User: The target is a DUF1893 domain-containing protein from Alkaliphilus serpentinus: MIIKEVYEMLDIELAKKTLKEEDLTCVMVLNGKVCYTSLEKGLRPLLLPLNQDEDSIRGMVLADRCIGKAAALLAIYGGIKEVYAEVISSSAKELLQEAEIPLQFHQEVEYIKNRLATDMCPMEKMVLDICDPKTAYTTIIEFIRNHAK

The starting minibinder is: SEDELRFDAMFFVADELGPVLEEIPDPEAAKEEFIRQFKELIAEEEAAGNPLAPYMRGVLENVKADPFVAEVLYALRSDFGELQARRILAENQ

In silico complex, binder last:
Amino acid sequence: MIIKEVYEMLDIELAKKTLKEEDLTCVMVLNGKVCYTSLEKGLRPLLLPLNQDEDSIRGMVLADRCIGKAAALLAIYGGIKEVYAEVISSSAKELLQEAEIPLQFHQEVEYIKNRLATDMCPMEKMVLDICDPKTAYTTIIEFIRNHAK
Amino acid sequence: SEDELRFDAMFFVADELGPVLEEIPDPEAAKEEFIRQFKELIAEEEAAGNPLAPYMRGVLENVKADPFVAEVLYALRSDFGELQARRILAENQ
Repeated sequence: MIIKEVYEMLDIELAKKTLKEEDLTCVMVLNGKVCYTSLEKGLRPLLLPLNQDEDSIRGMVLADRCIGKAAALLAIYGGIKEVYAEVISSSAKELLQEAEIPLQFHQEVEYIKNRLATDMCPMEKMVLDICDPKTAYTTIIEFIRNHAK
Repeated sequence: SEDELRFDAMFFVADELGPVLEEIPDPEAAKEEFIRQFKELIAEEEAAGNPLAPYMRGVLENVKADPFVAEVLYALRSDFGELQARRILAENQ
């Protein structure tokens, strides 16, 4: 075996390439392998695996089409080690930088808007005053569970 | 577990009823049609014996009590950041 695999592509570059070339919403890479691809939207690519197993994404590299504050807090909570975002909100950028998670992005926006672009996205409102990743995860999960009873 | 069923019910409703909100521009008419289709969906799933149906009924009552719950359901289905980015790109040509 040649060492070609060691020099072919960094995990982040593999994640970015896969996201763009396959027109996906989310890609996660671990140890040179694409472990997760998704066409699901919003927080689903992070929230669903974390709800099953809070260690499910630990150590992975994330490429995502849109990362707001809620997604950033979930990524930090889940132990994502490096991030690419096509679109990132200012608060998400600050949180990932403060967590010392390497970050690349294409476009920054002030915040993620709701469906009609009249206000902030409701998931962003839910975590607006939260900076602790575990608290954000718990708040989102408990909201979902408590409003189905 | 009950927590898993509650979680699954929220996403099931988001998937089945999210298109209603996308198809109706008037927010008040969209809410009315959303609730109407929600009741029909619950009746269908109850008749089918779906274990999620009791939890979907809980979601309906919360949607009726708090409009924010419906906005969350829609956000659980949608990629608002992608939509926002496309608007910016279209404006810049």

How does it sit?

Advisor: All structures and outcomes here are computed, and none is measured. The binder's helix 1 lays F7, M10 and F11 on a hydrophobic target patch around L48 and I144, while its D3 and D15 form salt bridges with target R145 and R44. Helix 3 meets target H147 and A148. Helix 4 sets F68, V72, A75 and L76 against target P122, M123, M126 and F143. Helix 5 reaches target R65 and the loop around K113 and R115.

User: Take this design as the template, the best so far, on which each swap is made. Binder Q84, in helix 5, hydrogen-bonds to the backbone of target Y111 and K113. Is the Q84R variant predicted to bind less well?

Advisor: No, comparable binding is predicted, and the template stays. Arginine finds no steady target contact, which suggests the glutamine's hydrogen bonds are dispensable.

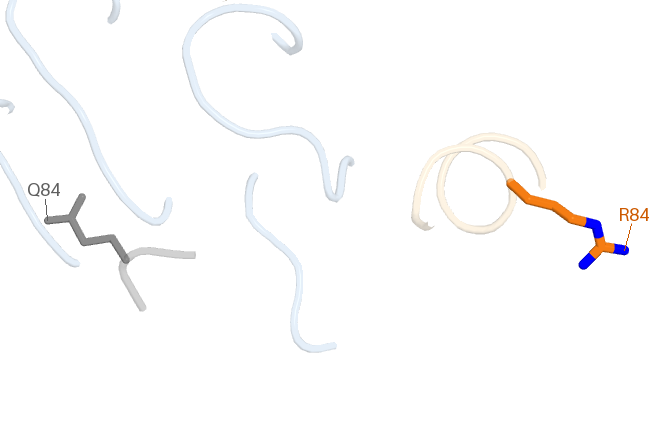
Q84R, with the old binder laid onto the new pose and no target residue near enough to draw; close-ups show old side chains gray, new ones orange and target residues blue. Dashes in these pictures mark polar contacts in a single prediction; only those that persist from model to model count as bonds in the text.

User: Binder F80, early in helix 5, rests on target N114, R115 and C121. How is predicted binding affected by F80P?

Advisor: Positively, and this variant becomes the template. Proline keeps N114 and C121 but leaves R115. Binder M10 gains target H147, and binder F68 and V72 gain target M126 and M123. Proline often suits the start of a helix, and its compact ring may let the neighbouring helices settle closer.

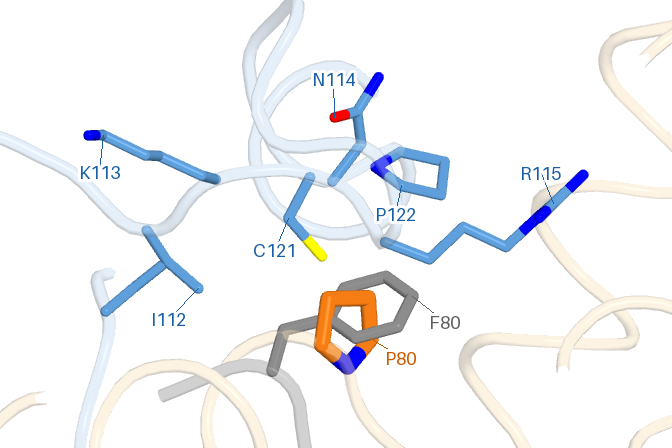
F80P beside target N114, R115 and C121.

User: Binder E82, in helix 5, touches target K41 and forms a salt bridge with target R65. Is E82D predicted to be affinity-enhancing, affinity-reducing or affinity-neutral?

Advisor: It is predicted to be affinity-neutral, so it is not kept. Aspartate pairs with both K41 and R65, and binder A85 and R86 now touch R65. The extra salt bridge may gain little because it has to compete with water.

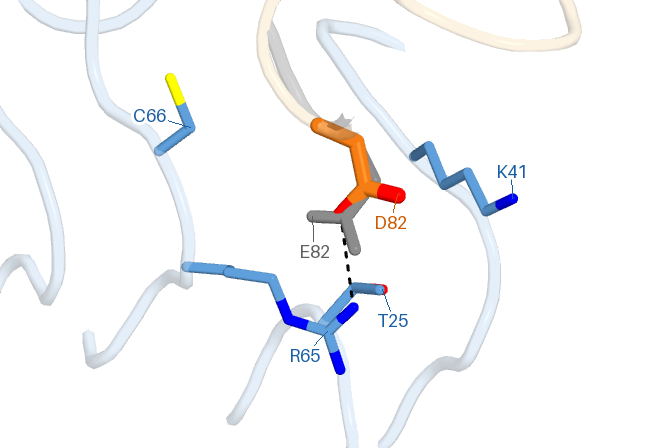
E82D with target T25, K41, R65 and C66.

User: Consider R6M, E71L and P80I together. Binder R6 lies along target R145, A148 and the like-charged K149. Binder E71 touches target P122, and P80 touches target N114 and C121. Do they raise, lower or preserve predicted binding?

Advisor: They lower it, and the template stays. Methionine and leucine keep their predecessors' packing partners, but isoleucine has no steady contact. Binder D79 also loses a hydrogen bond to the backbone of target G42. Removing the proline is a plausible cause, though this variant cannot separate the swaps.

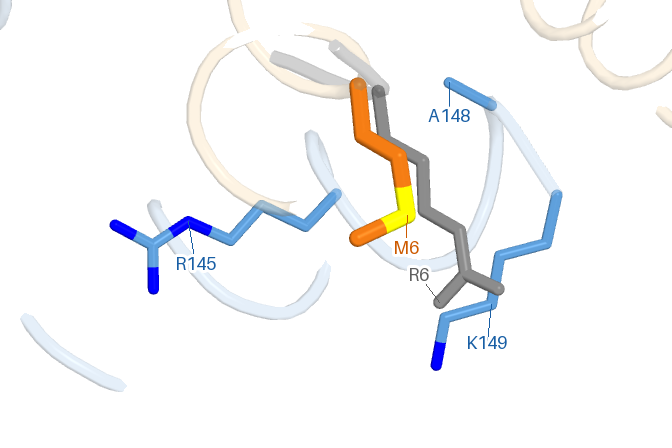
R6M beside target R145, A148 and K149.

User: In helix 4, binder F68 covers target P122, K125, M126 and F143. Binder L76 contacts target M123 and I144, with a backbone hydrogen bond to target R44, and Q84 bonds to the target's Y111 and K113 backbone. Is weaker binding expected from F68D, L76K and Q84K together?

Advisor: Yes, far weaker binding is expected, and the swaps are dropped. The prediction cannot place this binder reliably, so there are no new contacts to read. Putting charges at 68 and 76, against a largely hydrophobic surface, is the likely trouble, especially as position 84 tolerates arginine.

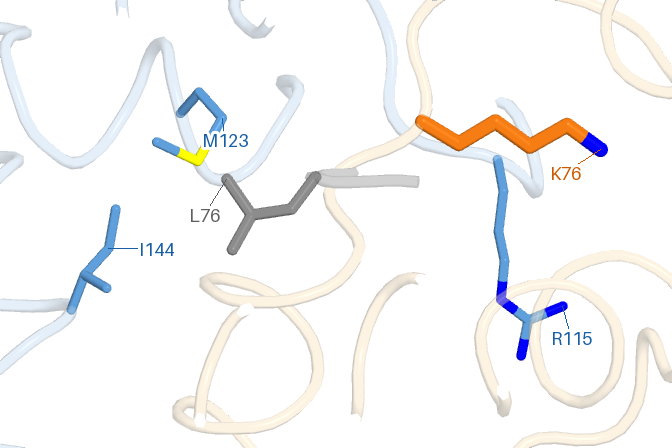
L76K near target R115, M123 and I144, with the variant laid onto the earlier design's pose.

User: Binder R6 lies along target R145, A148 and K149. Binder G58, in helix 3, grazes target H147 to K149, and Y74, in helix 4, leans on target R115. How is modelled binding affected by R6Y, G58E and Y74I?

Advisor: Very negatively, so the template stays. Tyrosine at 6 meets target I144, R145 and N146, glutamate only brushes N146, and isoleucine has no steady partner. Binder E4 replaces D3 in the salt bridge to R145. A displaced helix 1 and the loss of an aromatic ring against R115 could both contribute.

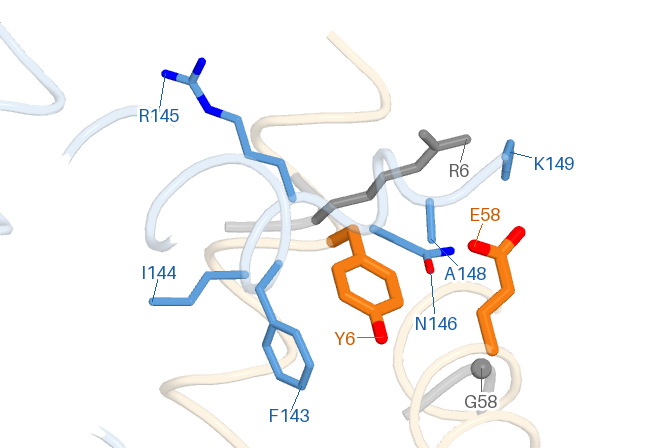
R6Y and G58E near target I144, R145, N146, A148 and K149.

User: Binder R87, in helix 5, has no steady target contact in this template. How would you categorise the predicted effect of R87I?

Advisor: Affinity-neutral as modelled, and it is not kept. Isoleucine makes no lasting contact either, so the position probably contributes little.

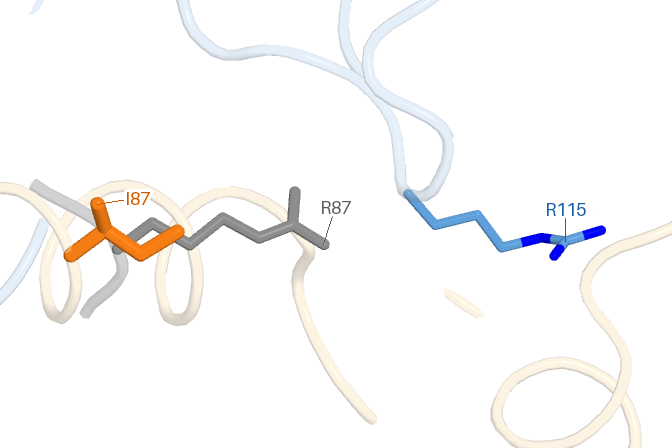
R87I near target R115.

User: Consider F7V. Binder F7, in helix 1, spans target L48, N51, I141 and I144. Does the swap raise, lower or preserve expected binding?

Advisor: It preserves it, and the template stays. Valine reaches only I144, and binder D3 loses its salt bridge to target R145. The contacts do not explain why these losses cost so little.

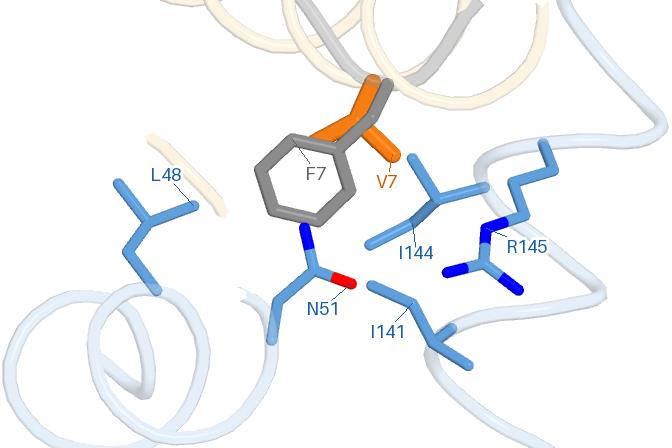
F7V with target L48, N51, I141, I144 and R145.

User: Binder M10 rests on target I144 and H147. Binder S78, in helix 4, just brushes target K41, as L83, in helix 5, does target R115. Is a variant with M10F, S78M and L83R predicted to bind less well than the template?

Advisor: No, better binding is predicted, and this variant becomes the template. Phenylalanine keeps I144 and H147, methionine still only brushes K41, and arginine has no steady contact. Binder E71, E82 and A85 gain packing against target R115, T25 and R65 respectively. The aromatic ring may fill its site better, but no swap can be credited alone.

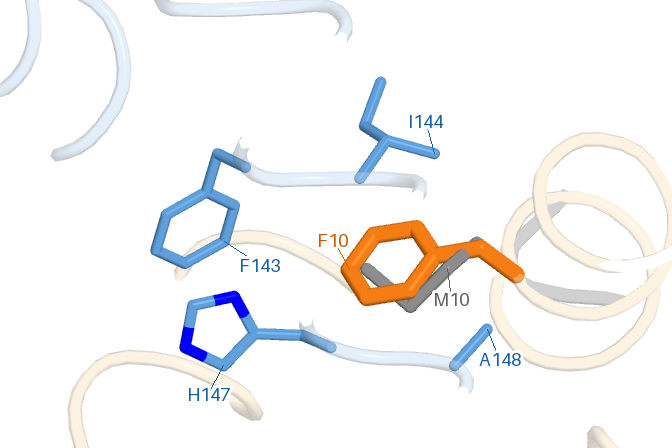
M10F with target F143, I144, H147 and A148.

User: Binder E82 now lies against target T25 and R65. How is predicted binding affected by E82Q?

Advisor: It isn't, really, so glutamate stays. Glutamine keeps both partners, adds target K41 and hydrogen-bonds to target D64. A negative charge appears unnecessary here.

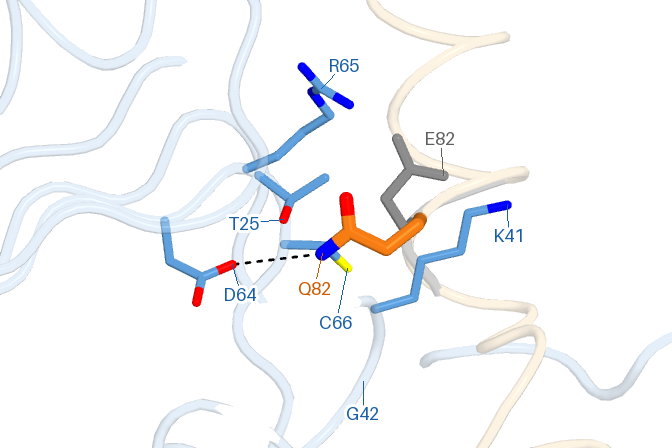
E82Q with target T25, K41, D64 and R65.

User: Binder F7 still covers target L48, N51, I141 and I144. Categorise the expected effect of F7M.

Advisor: It is expected to be affinity-neutral, and the template is unchanged. Methionine holds I141 and I144 and adds target R145, while giving up L48 and N51. Together with valine, this suggests that a hydrophobic side chain reaching I144 is enough.

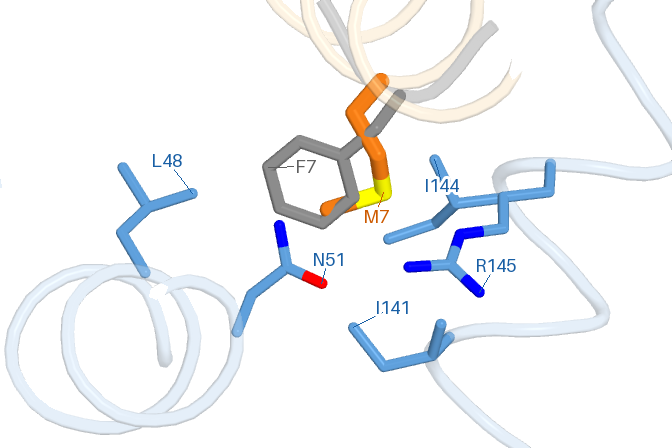
F7M with target L48, N51, I141, I144 and R145.

User: Consider R86K. Binder R86, in helix 5, forms a salt bridge with target D23 and sits near the like-charged target R65. What happens to modelled binding?

Advisor: It is preserved, and arginine stays. Lysine loses the bridge and remains near R65, so the pairing with D23 seems to be worth little.

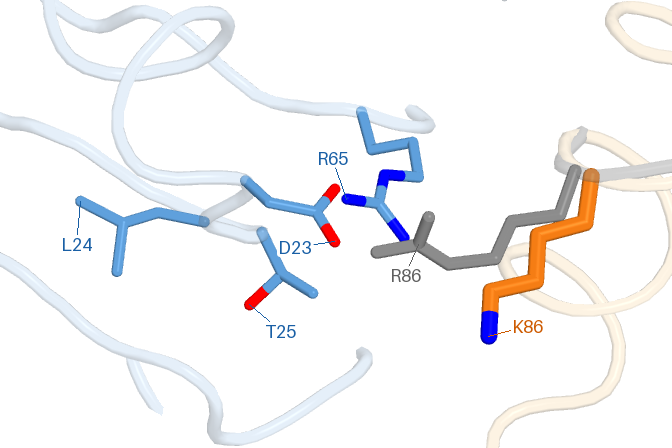
R86K near target D23, L24, T25 and R65.

User: Binder I88, in helix 5, makes only glancing contact with target Q107 and V109. Would the I88T variant be expected to bind less well?

Advisor: Yes, weaker binding is expected, and the swap is dropped. Threonine has no steady contact, and the pose shifts. Binder E71 loses its packing and salt bridge with target R115, and binder D79 leaves target K41. Isoleucine's own contacts seem too slight to explain this, so its hydrophobic bulk may help hold helix 5 in place.

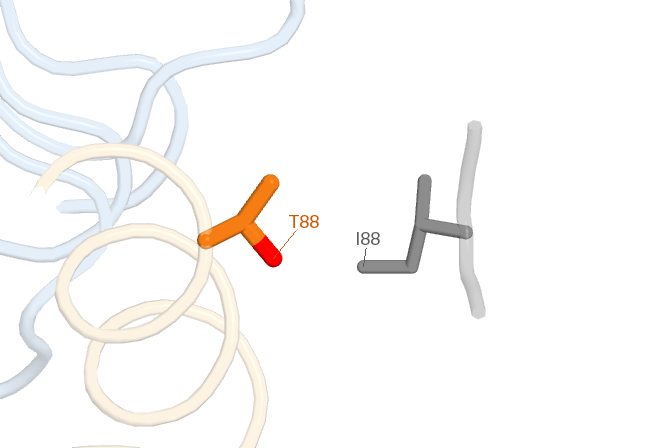
I88T, with the old binder laid onto the new pose and no target residue near enough to draw.

User: With binder E82 against target T25 and R65, how is predicted binding affected by E82D on the present template?

Advisor: Hardly at all, and glutamate stays. Aspartate again forms salt bridges with target K41 and R65, and binder R83 gains a hydrogen bond to the backbone of target R115. Glutamate, aspartate and glutamine appear interchangeable here.

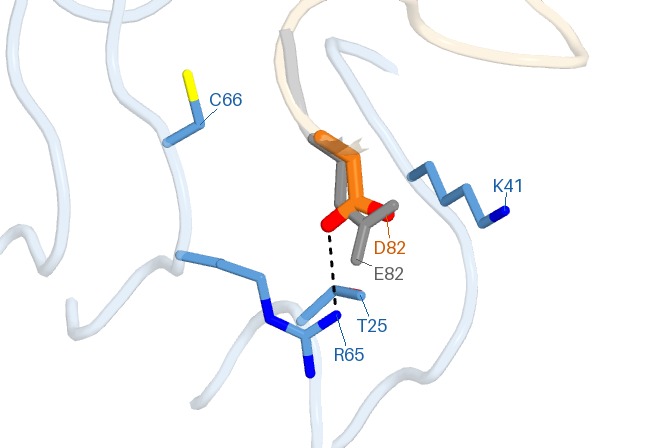
E82D beside target T25, K41, R65 and C66.

User: Binder G58 skims target H147, A148 and K149. Is G58Y expected to enhance affinity, reduce it or be neutral?

Advisor: To be neutral, so it is not kept. Tyrosine lies on A148 and K149, and binder N62 gains a hydrogen bond to the K149 backbone, while binder E71 loses its packing on target R115. There seems to be room for a ring at the target's chain end, but little to gain.

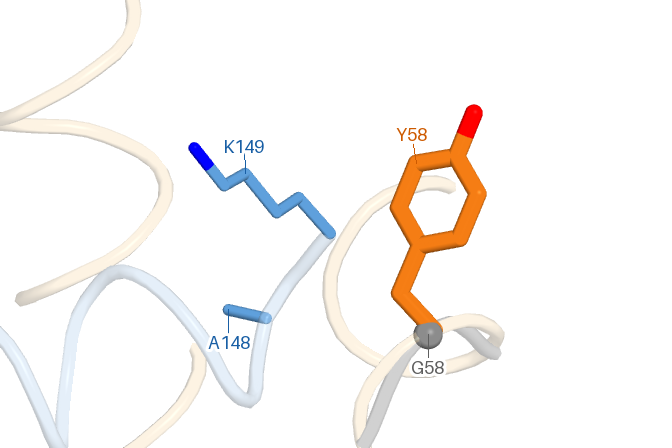
G58Y with target A148 and K149.

User: Consider N62Q, V72S and Y74A together. Binder N62, in helix 3, touches target H147 and hydrogen-bonds to its backbone. Binder V72 sits on target M126 and F143, and Y74 on target R115. Do they raise, lower or preserve predicted binding?

Advisor: They lower it sharply, and the template stays. Glutamine touches H147 without the hydrogen bond, serine keeps only F143, and alanine scarcely reaches R115. Binder L21 and E71 also lose their packing on R115, and E71 its salt bridge. A polar residue on the hydrophobic patch and a weakened grip on R115 are both plausible causes.

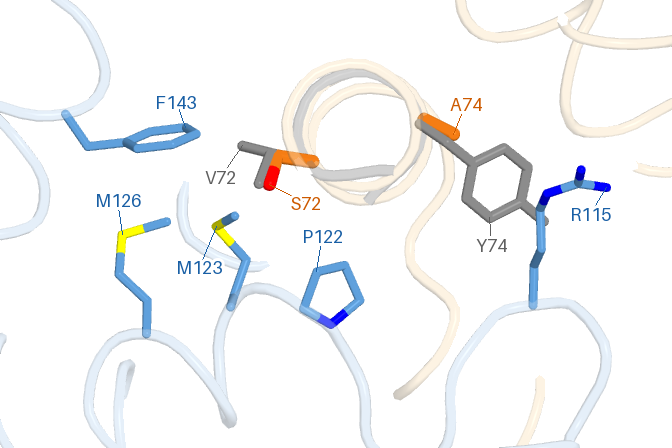
V72S and Y74A with target R115, P122, M123, M126 and F143.

User: Which design is best overall?

Advisor: The one carrying F80P, M10F, S78M and L83R, which has a confidently modelled interface and is predicted to bind better than the start: SEDELRFDAFFFVADELGPVLEEIPDPEAAKEEFIRQFKELIAEEEAAGNPLAPYMRGVLENVKADPFVAEVLYALRMDPGERQARRILAENQ

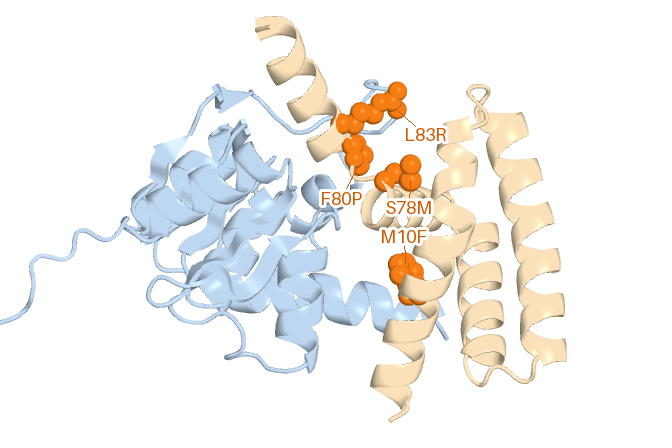
The final complex, with the target pale blue, the binder pale orange and side chains that differ from the start as orange spheres.

User: What does this target want from a binder?

Advisor: The predictions favor hydrophobic side chains at binder 68, 72 and 76, over target P122, M123, M126 and F143, and at binder 7, 10 and 11, around target I144. Position 7 accepts phenylalanine, methionine or valine. They favor proline at 80 and isoleucine over threonine at 88. The best design also has phenylalanine at 10, asparagine at 62 bonding to target H147, and Y74 and E71 holding target R115.

Binder positions 82, 84, 86 and 87 tolerate the swaps tried, and extra salt bridges at 82 bring no predicted gain. The predictions argue against charged or small polar residues on helix 4's hydrophobic face and against giving up the ring at 74, though both warnings rest on variants with several swaps at once.